Scientist: The target is a CMP/dCMP-type deaminase domain-containing protein from Actinomycetota.

Target sequence: MRDVQRTTDWDEYFLNIARETARRSNCTRRQHGAVIVKNRRIRSTGYNGAPSGHPHCDEGACPRASSEAASGWGHDNCIAIHAEANAILYSAPEEREGASIYITGVPCFGCAKFIANSGIGEVVATGATYDDWDRVRRFLLDCDVRVRLL

Starting minibinder: GEITDNLIMEIIAKLRKKGIFVSVSENLKGKKPYLRIRRPGEDEFEERSYDYEKGHEEIYAALQEILNS

The predicted pose of the binder on its target:
């Protein structure tokens, strides 16, 4: 009998790695992971978190005050970089050209713009959507980025 | 529309828990929406293509049928 059950599906394998990557996130509200894959090899990983050099979100750096109490940043005080954005930032352009990005959620519009211009050819998404997702999905498709739902 | 990507992903998750590996793909340029299915013990994916205009509804119905079979 095997010690570890074999993962026989490539999509499940990479999605599970994205989920494990999410476990590194220092965000107290949402933990997300992303994995860039080309020719069945991982080219980059990313999780959401504060920018490098900034105190971590779980170390009191996350704005706990309302937008009214927080200085300087309007109504969106989250400083975290999204998992898919980090995966793109830490990938080489040649390695991500035509690649698939596996995400433990669906991308927001801001990240979709980065994906569309990064050379990535496919988003593989799972998890819950949000109200504006249909527009973001259409934007990706219009940019010739394929969207696969798992 | 009535059939959202969230509903589709919910059924896919249930199927994957049963070892039925499914993905739904859509590319507005040059491809019809399609469904890929691989059941336990199978080596190859089955592919099913659907009409562009009703793809989500037909895909959701197909997924429900597979889940209930």
């Amino acid at each position: 009998m095997r010690d570890v059950q074999r993962t026989t599906d490539w999509d499940e394998y990479f999605l599970n790695i994205a989920r494990e990557t999410a476990r590194r996130s220092n965000c107290t509200r949402r933990q997300h992971g992303a994995v860039i894959v080309k020719n069945r090899r991982i080219r980059s990983t990313g999780y959401n978190g504060a920018p490098s050099g900034h105190p971590h979100c779980d170390e009191g750096a996350c704005p706990r005050a309302s937008s009214e109490a927080a200085s300087g940043w309007g109504h969106d005080n989250c400083i975290a970089i999204h998992a898919e954005a980090n995966a793109i930032l830490y990938s080489a352009p040649e390695e991500r050209e035509g690649a698939s990005i596996y995400i433990t959620g669906v991308p927001c519009f801001g990240c979709a713009k980065f994906i569309a211009n990064s050379g990535i050819g496919e988003v593989v998404a799972t998890g819950a959507t949000y109200d504006d997702w249909d527009r973001v999905r259409r934007f990706l498709l219009d940019c010739d980025v394929r969207v696969r739902l798992l | 529309g009535e059939i959202t990507d969230n509903l589709i992903m919910e059924i896919i998750a249930k199927l994957r828990k049963k070892g039925i590996f499914v993905s739904v793909s859509e590319n507005l340029k040059g491809k019809k929406p399609y469904l890929r299915i691989r059941r336990p013990g199978e080596d190859e994916f089955e592919e099913r293509s659907y009409d562009y205009e009703k793809g989500h509804e037909e895909i959701y119905a197909a997924l429900q049928e597979i889940l209930n079979s």

All structures and binding outcomes here are computed, not measured.

In the first trial, the binder's Met9 to Arg comes with Val22 to Ala. Met9, in the first helix, rests against the target's Thr126 and Leu149; Val22, in the first strand, grazes its Leu149 and Leu150. Does this affect binding at all?

Colleague: Yes, predicted binding weakens greatly, with no reliable placement on the target. Charge probably suits this greasy patch poorly, though either substitution could be responsible. The starting design remains the reference.

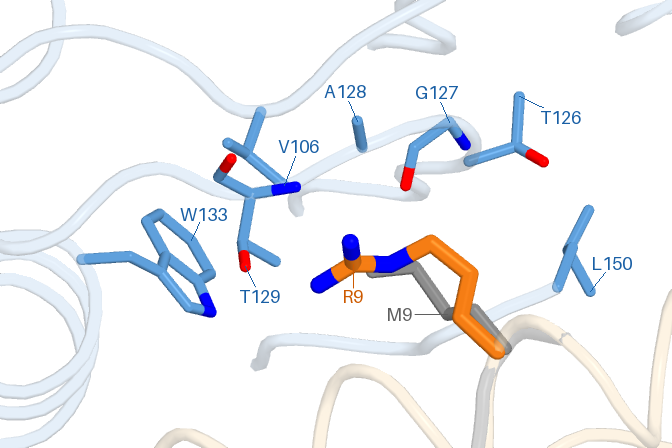
Met9 to Arg, overlaid on the earlier design's pose near the target's Thr126 and Trp133, with the old side chain gray, the new orange and target residues blue. Here and below, any dashes link polar atoms that lie close in one sampled model; some don't hold up in repeat predictions, and the text doesn't count them.

Scientist: Ile12, in the same helix, touches the target's Leu150. After Ile12 to Val, does the binder attach better?

Colleague: No, it is predicted to attach less well, and its position becomes uncertain. Valine is one carbon smaller and may cover Leu150 less fully.

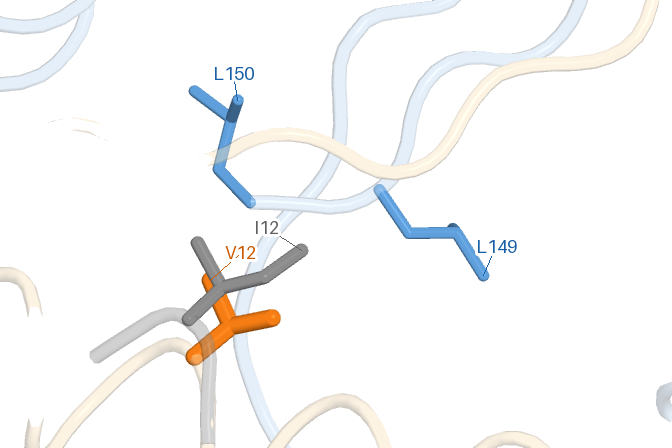
Ile12 to Val, beside the target's Leu149 and Leu150.

Scientist: Helical Asn6 hydrogen-bonds to the target's Thr129 backbone; Ser25, in the first strand, bonds to its Arg146 and touches its Arg148. With Asn6 to Ser and Ser25 to Asp, does the hold differ?

Colleague: Yes, the modelled hold loosens. Ser6 only brushes Thr129, probably lacking reach. Asp25 still touches Arg148, but the Arg146 bond goes, as does the one from the binder's Tyr34.

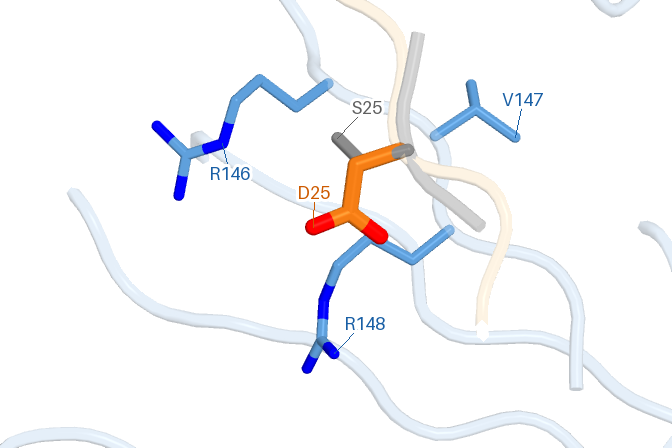
Ser25 to Asp, beside the target's Arg146 and Arg148.

Scientist: How does Met9 to Tyr with Ile12 to Val affect recognition? That alters the helix's contacts with the target's Thr126, Leu149 and Leu150.

Colleague: Predicted recognition suffers badly, leaving no dependable binding arrangement. The loss exceeds that from Val12 alone, suggesting a rigid ring fits poorly where flexible methionine sat.

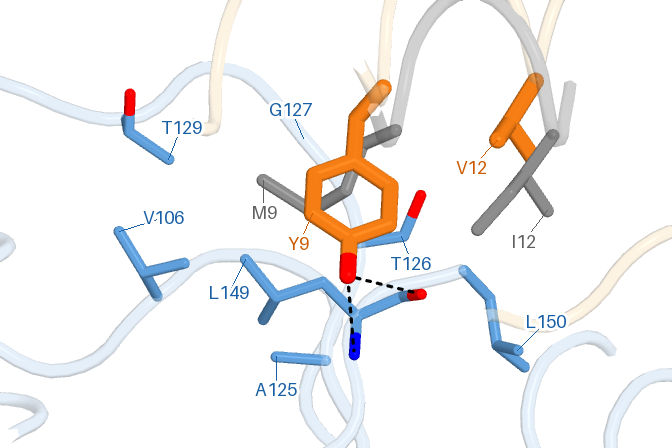
Met9 to Tyr and Ile12 to Val, near the target's Thr126, Leu149 and Leu150.

Scientist: Asp5, early in the helix, bonds to the target's Trp133, touches its Leu149 and forms a salt bridge with its Arg137, but lies near its negative Asp134. Does Asp5 to Asn do anything?

Colleague: Yes, it weakens predicted binding, and the docking is unclear. Attraction to Arg137 apparently matters more than repulsion from Asp134.

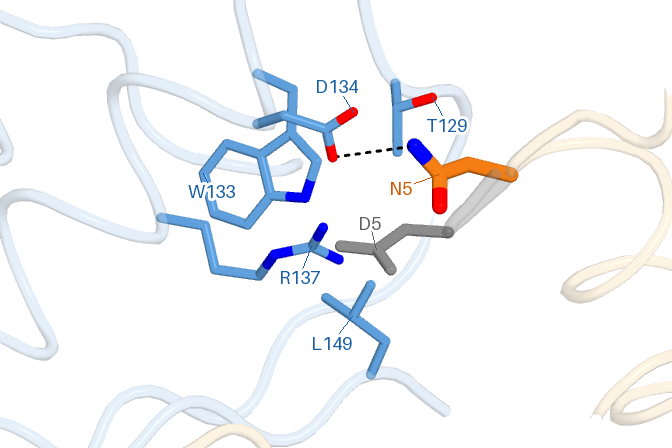
Asp5 to Asn, near the target's Trp133, Asp134 and Arg137.

Scientist: Further along that helix, Arg16 forms salt bridges with the target's Asp9 and Glu12. Does Arg16 to Tyr improve attachment?

Colleague: No, expected attachment is far poorer, with no settled position. Neutral tyrosine presumably leaves that acidic patch without its positive partner.

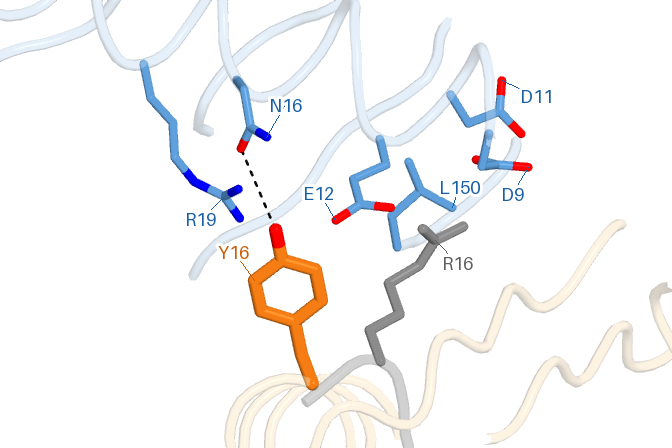
Arg16 to Tyr, near the target's Asp9 and Glu12.

Scientist: Phe21, in the first strand, lies against the target's Asp9. Arg38, in the second, pairs with that aspartate and bonds to the target's Thr8 backbone. Do Phe21 to Tyr and Arg38 to Leu change the hold?

Colleague: Yes, the binder is predicted to lose hold and cannot be placed reliably. Leucine cannot make arginine's polar contacts, a plausible cause, though Tyr21 may contribute.

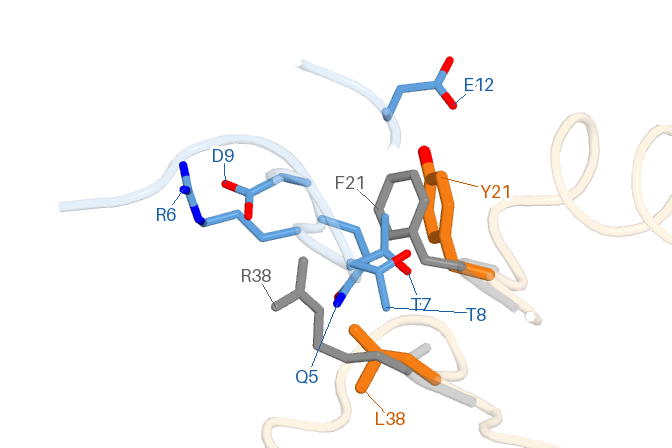
Phe21 to Tyr and Arg38 to Leu, near the target's Thr8 and Asp9.

Scientist: What about recognition after Asp5 to Tyr and Ile12 to Arg? These helix residues meet the target's Trp133 and Arg137, and its Leu150, respectively.

Colleague: It suffers severely in the prediction, and the arrangement is uncertain. Losing a salt bridge and putting charge against a leucine could both hurt.

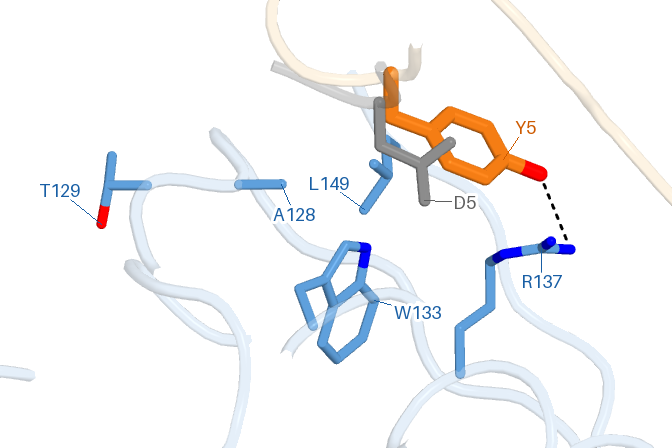
Asp5 to Tyr, near the target's Trp133 and Arg137.

Scientist: Do Asn6 to Tyr and Ile8 to Val affect binding? In the helix, Asn6 bonds to the target's Thr129, while Ile8 skims its Leu149.

Colleague: Yes, computed binding weakens sharply, without a credible placement. The ring may crowd the Thr129 loop, but the two effects cannot be separated.

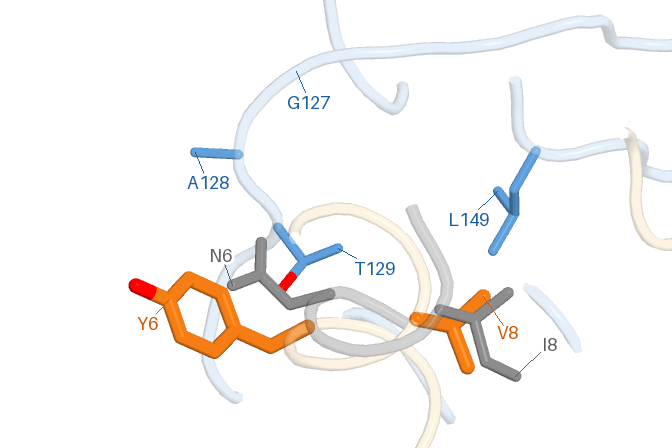
Asn6 to Tyr and Ile8 to Val, near the target's Thr129 and Leu149.

Scientist: Glu26, in the loop after the first strand, pairs with the target's Arg137, touches its Leu141 and bonds backbone to backbone with its Val147. Does Glu26 to Lys attach better?

Colleague: No, less well by prediction, and where it sits is unresolved. Lysine's positive charge probably repels Arg137.

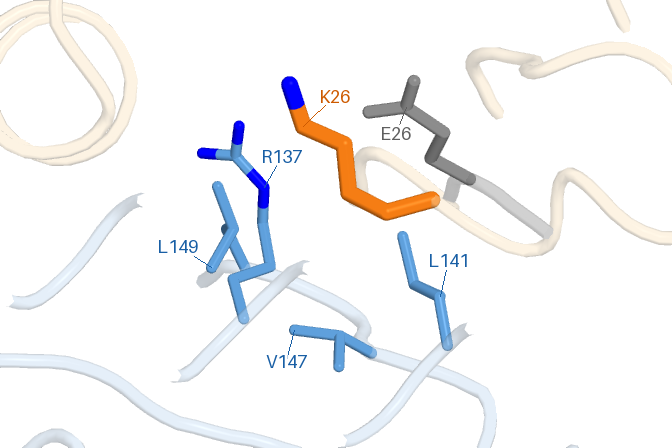
Glu26 to Lys, near the target's Arg137, Leu141 and Val147.

Scientist: If we swap in Met9 to Leu and Ile12 to Tyr, where the helix covers the target's Thr126, Leu149 and Leu150, is the hold different?

Colleague: Yes, the modelled hold is much weaker, with no trustworthy arrangement. Branched leucine or bulky tyrosine might disturb the close fit.

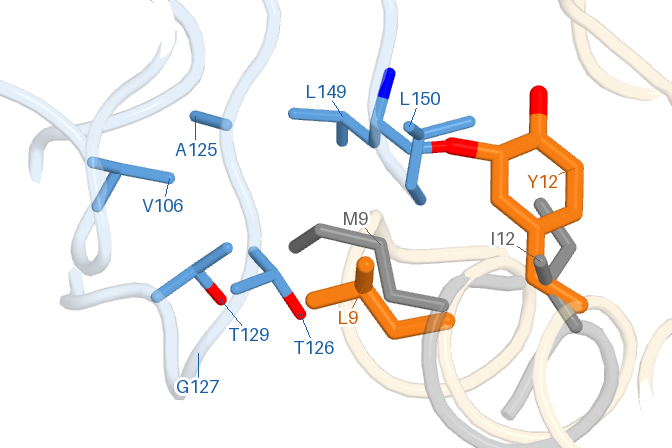
Met9 to Leu and Ile12 to Tyr, near the target's Thr126, Leu149 and Leu150.

Scientist: How does Asn6 to Gln affect recognition, given that helix residue's bond to the target's Thr129 backbone?

Colleague: Predicted recognition improves, and this becomes the reference. Gln6 keeps the bond, also bonds to the Thr129 side chain and touches the target's Ala128. The extra carbon seems to bring the amide within better reach, despite a lost salt bridge between the binder's Lys29 and the target's Asp144.

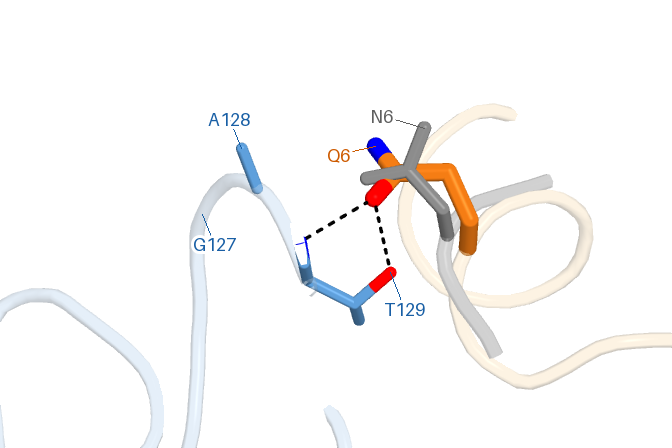
Asn6 to Gln, beside the target's Ala128 and Thr129.

Scientist: Ser23, in the first strand, now rests against the target's Arg148. Does Ser23 to Tyr do anything?

Colleague: Yes, predicted binding drops steeply, and the placement is unreliable. A large ring may prevent the binder's strand from lying against the target's.

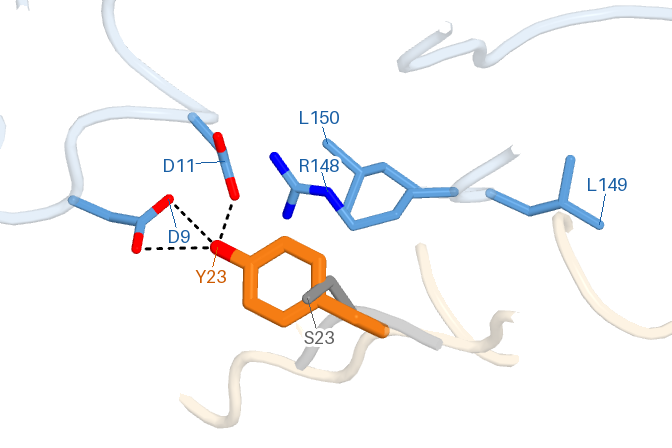
Ser23 to Tyr, near the target's Arg148 and Leu150.

Scientist: Asn27, in the loop, has no consistent target contact; Tyr34, in the second strand, bonds to the target's Arg146. After Asn27 to Tyr and Tyr34 to Leu, is attachment better?

Colleague: Yes, it is predicted to attach better, and both substitutions join Gln6 in the reference. Tyr27 merely grazes the target's Leu141, and Leu34 makes no lasting contact. Gln6 settles against Thr129, while the binder's Glu26 leaves Leu141. These contacts don't explain the gain, and neither substitution can be credited alone.

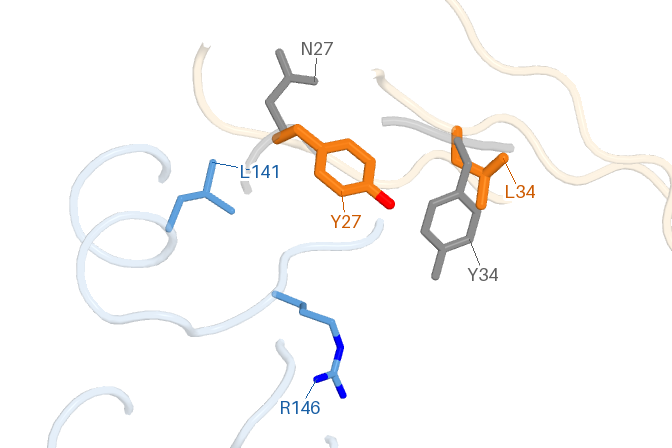
Asn27 to Tyr and Tyr34 to Leu, near the target's Leu141 and Arg146.

Scientist: Arg16 still pairs with the target's Asp9 and Glu12, and His56, in the second helix, brushes its Arg137. Do Arg16 to Thr and His56 to Val alter the hold?

Colleague: Yes, the expected hold weakens greatly, with no clear docking. As with Tyr16, losing the positive charge is a likely cause, though Val56 may add to it.

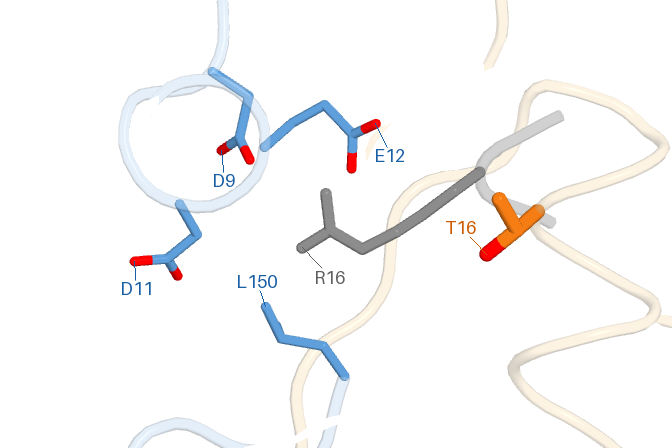
Arg16 to Thr, near the target's Asp9 and Glu12.

Scientist: Loop residue Glu26 now lies against the target's Arg137, Val147 and Leu149, without its salt bridge. What does Glu26 to Leu do to recognition?

Colleague: Predicted recognition looks essentially the same, so the reference stays. Leu26 keeps the backbone bond to Val147 and touches Arg137 and Leu149. Negative charge seems dispensable here, although positive lysine fared worse earlier.

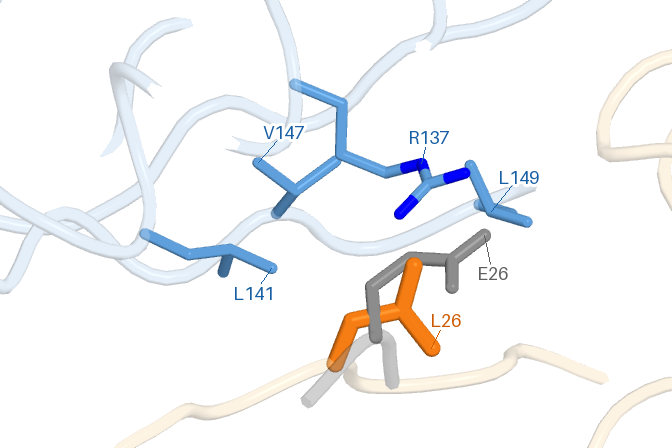
Glu26 to Leu, near the target's Arg137, Val147 and Leu149.

Scientist: Do Met9 to Leu and Gly30 to Asp affect binding? Helical Met9 touches the target's Thr126 and Leu149; Gly30, in the loop, has no steady partner.

Colleague: Yes, predicted binding weakens. Leu9 keeps those contacts and Asp30 gains none, but the binder's Arg16 loses the target's Asp9, and Arg38 loses its bond to the target's Thr8. Either substitution might shift the binder slightly.

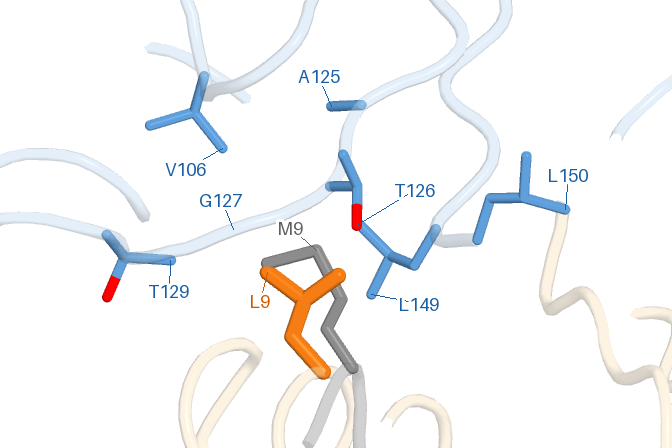
Met9 to Leu, near the target's Thr126 and Leu149.

Scientist: Which design is best overall?

Colleague: The one carrying Asn6 to Gln, Asn27 to Tyr and Tyr34 to Leu, predicted to bind far better than the start: GEITDQLIMEIIAKLRKKGIFVSVSEYLKGKKPLLRIRRPGEDEFEERSYDYEKGHEEIYAALQEILNS

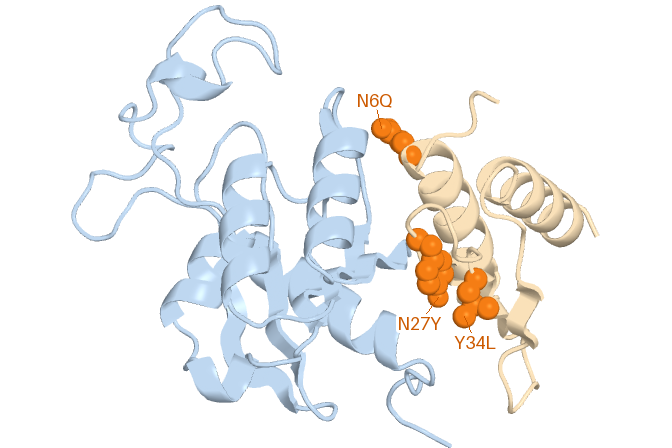
The final complex, target pale blue and binder pale orange, with side chains that differ from the start as orange spheres.

Scientist: What does this target want from a binder?

Colleague: The predictions favor nonpolar Ile8, Met9 and Ile12 covering the target's Thr126, Leu149 and Leu150, with backbone bonds from Val24 and Glu26 to its Leu149 and Val147. Around these, they favor negative Asp5 by the target's Trp133 and Arg137, Gln6's long amide at its Thr129, and positive Arg16 and Arg38 at its acidic Asp9 and Glu12 patch. Binder position 23 seems best kept small, while 26 accepts glutamate or leucine.

They disfavor removing the charge at binder position 5 or 16, shortening Ile12, and placing lysine at 26 or tyrosine at 23. Rings or arginine at 9 and 12 also look unfavorable, though that evidence comes from paired substitutions.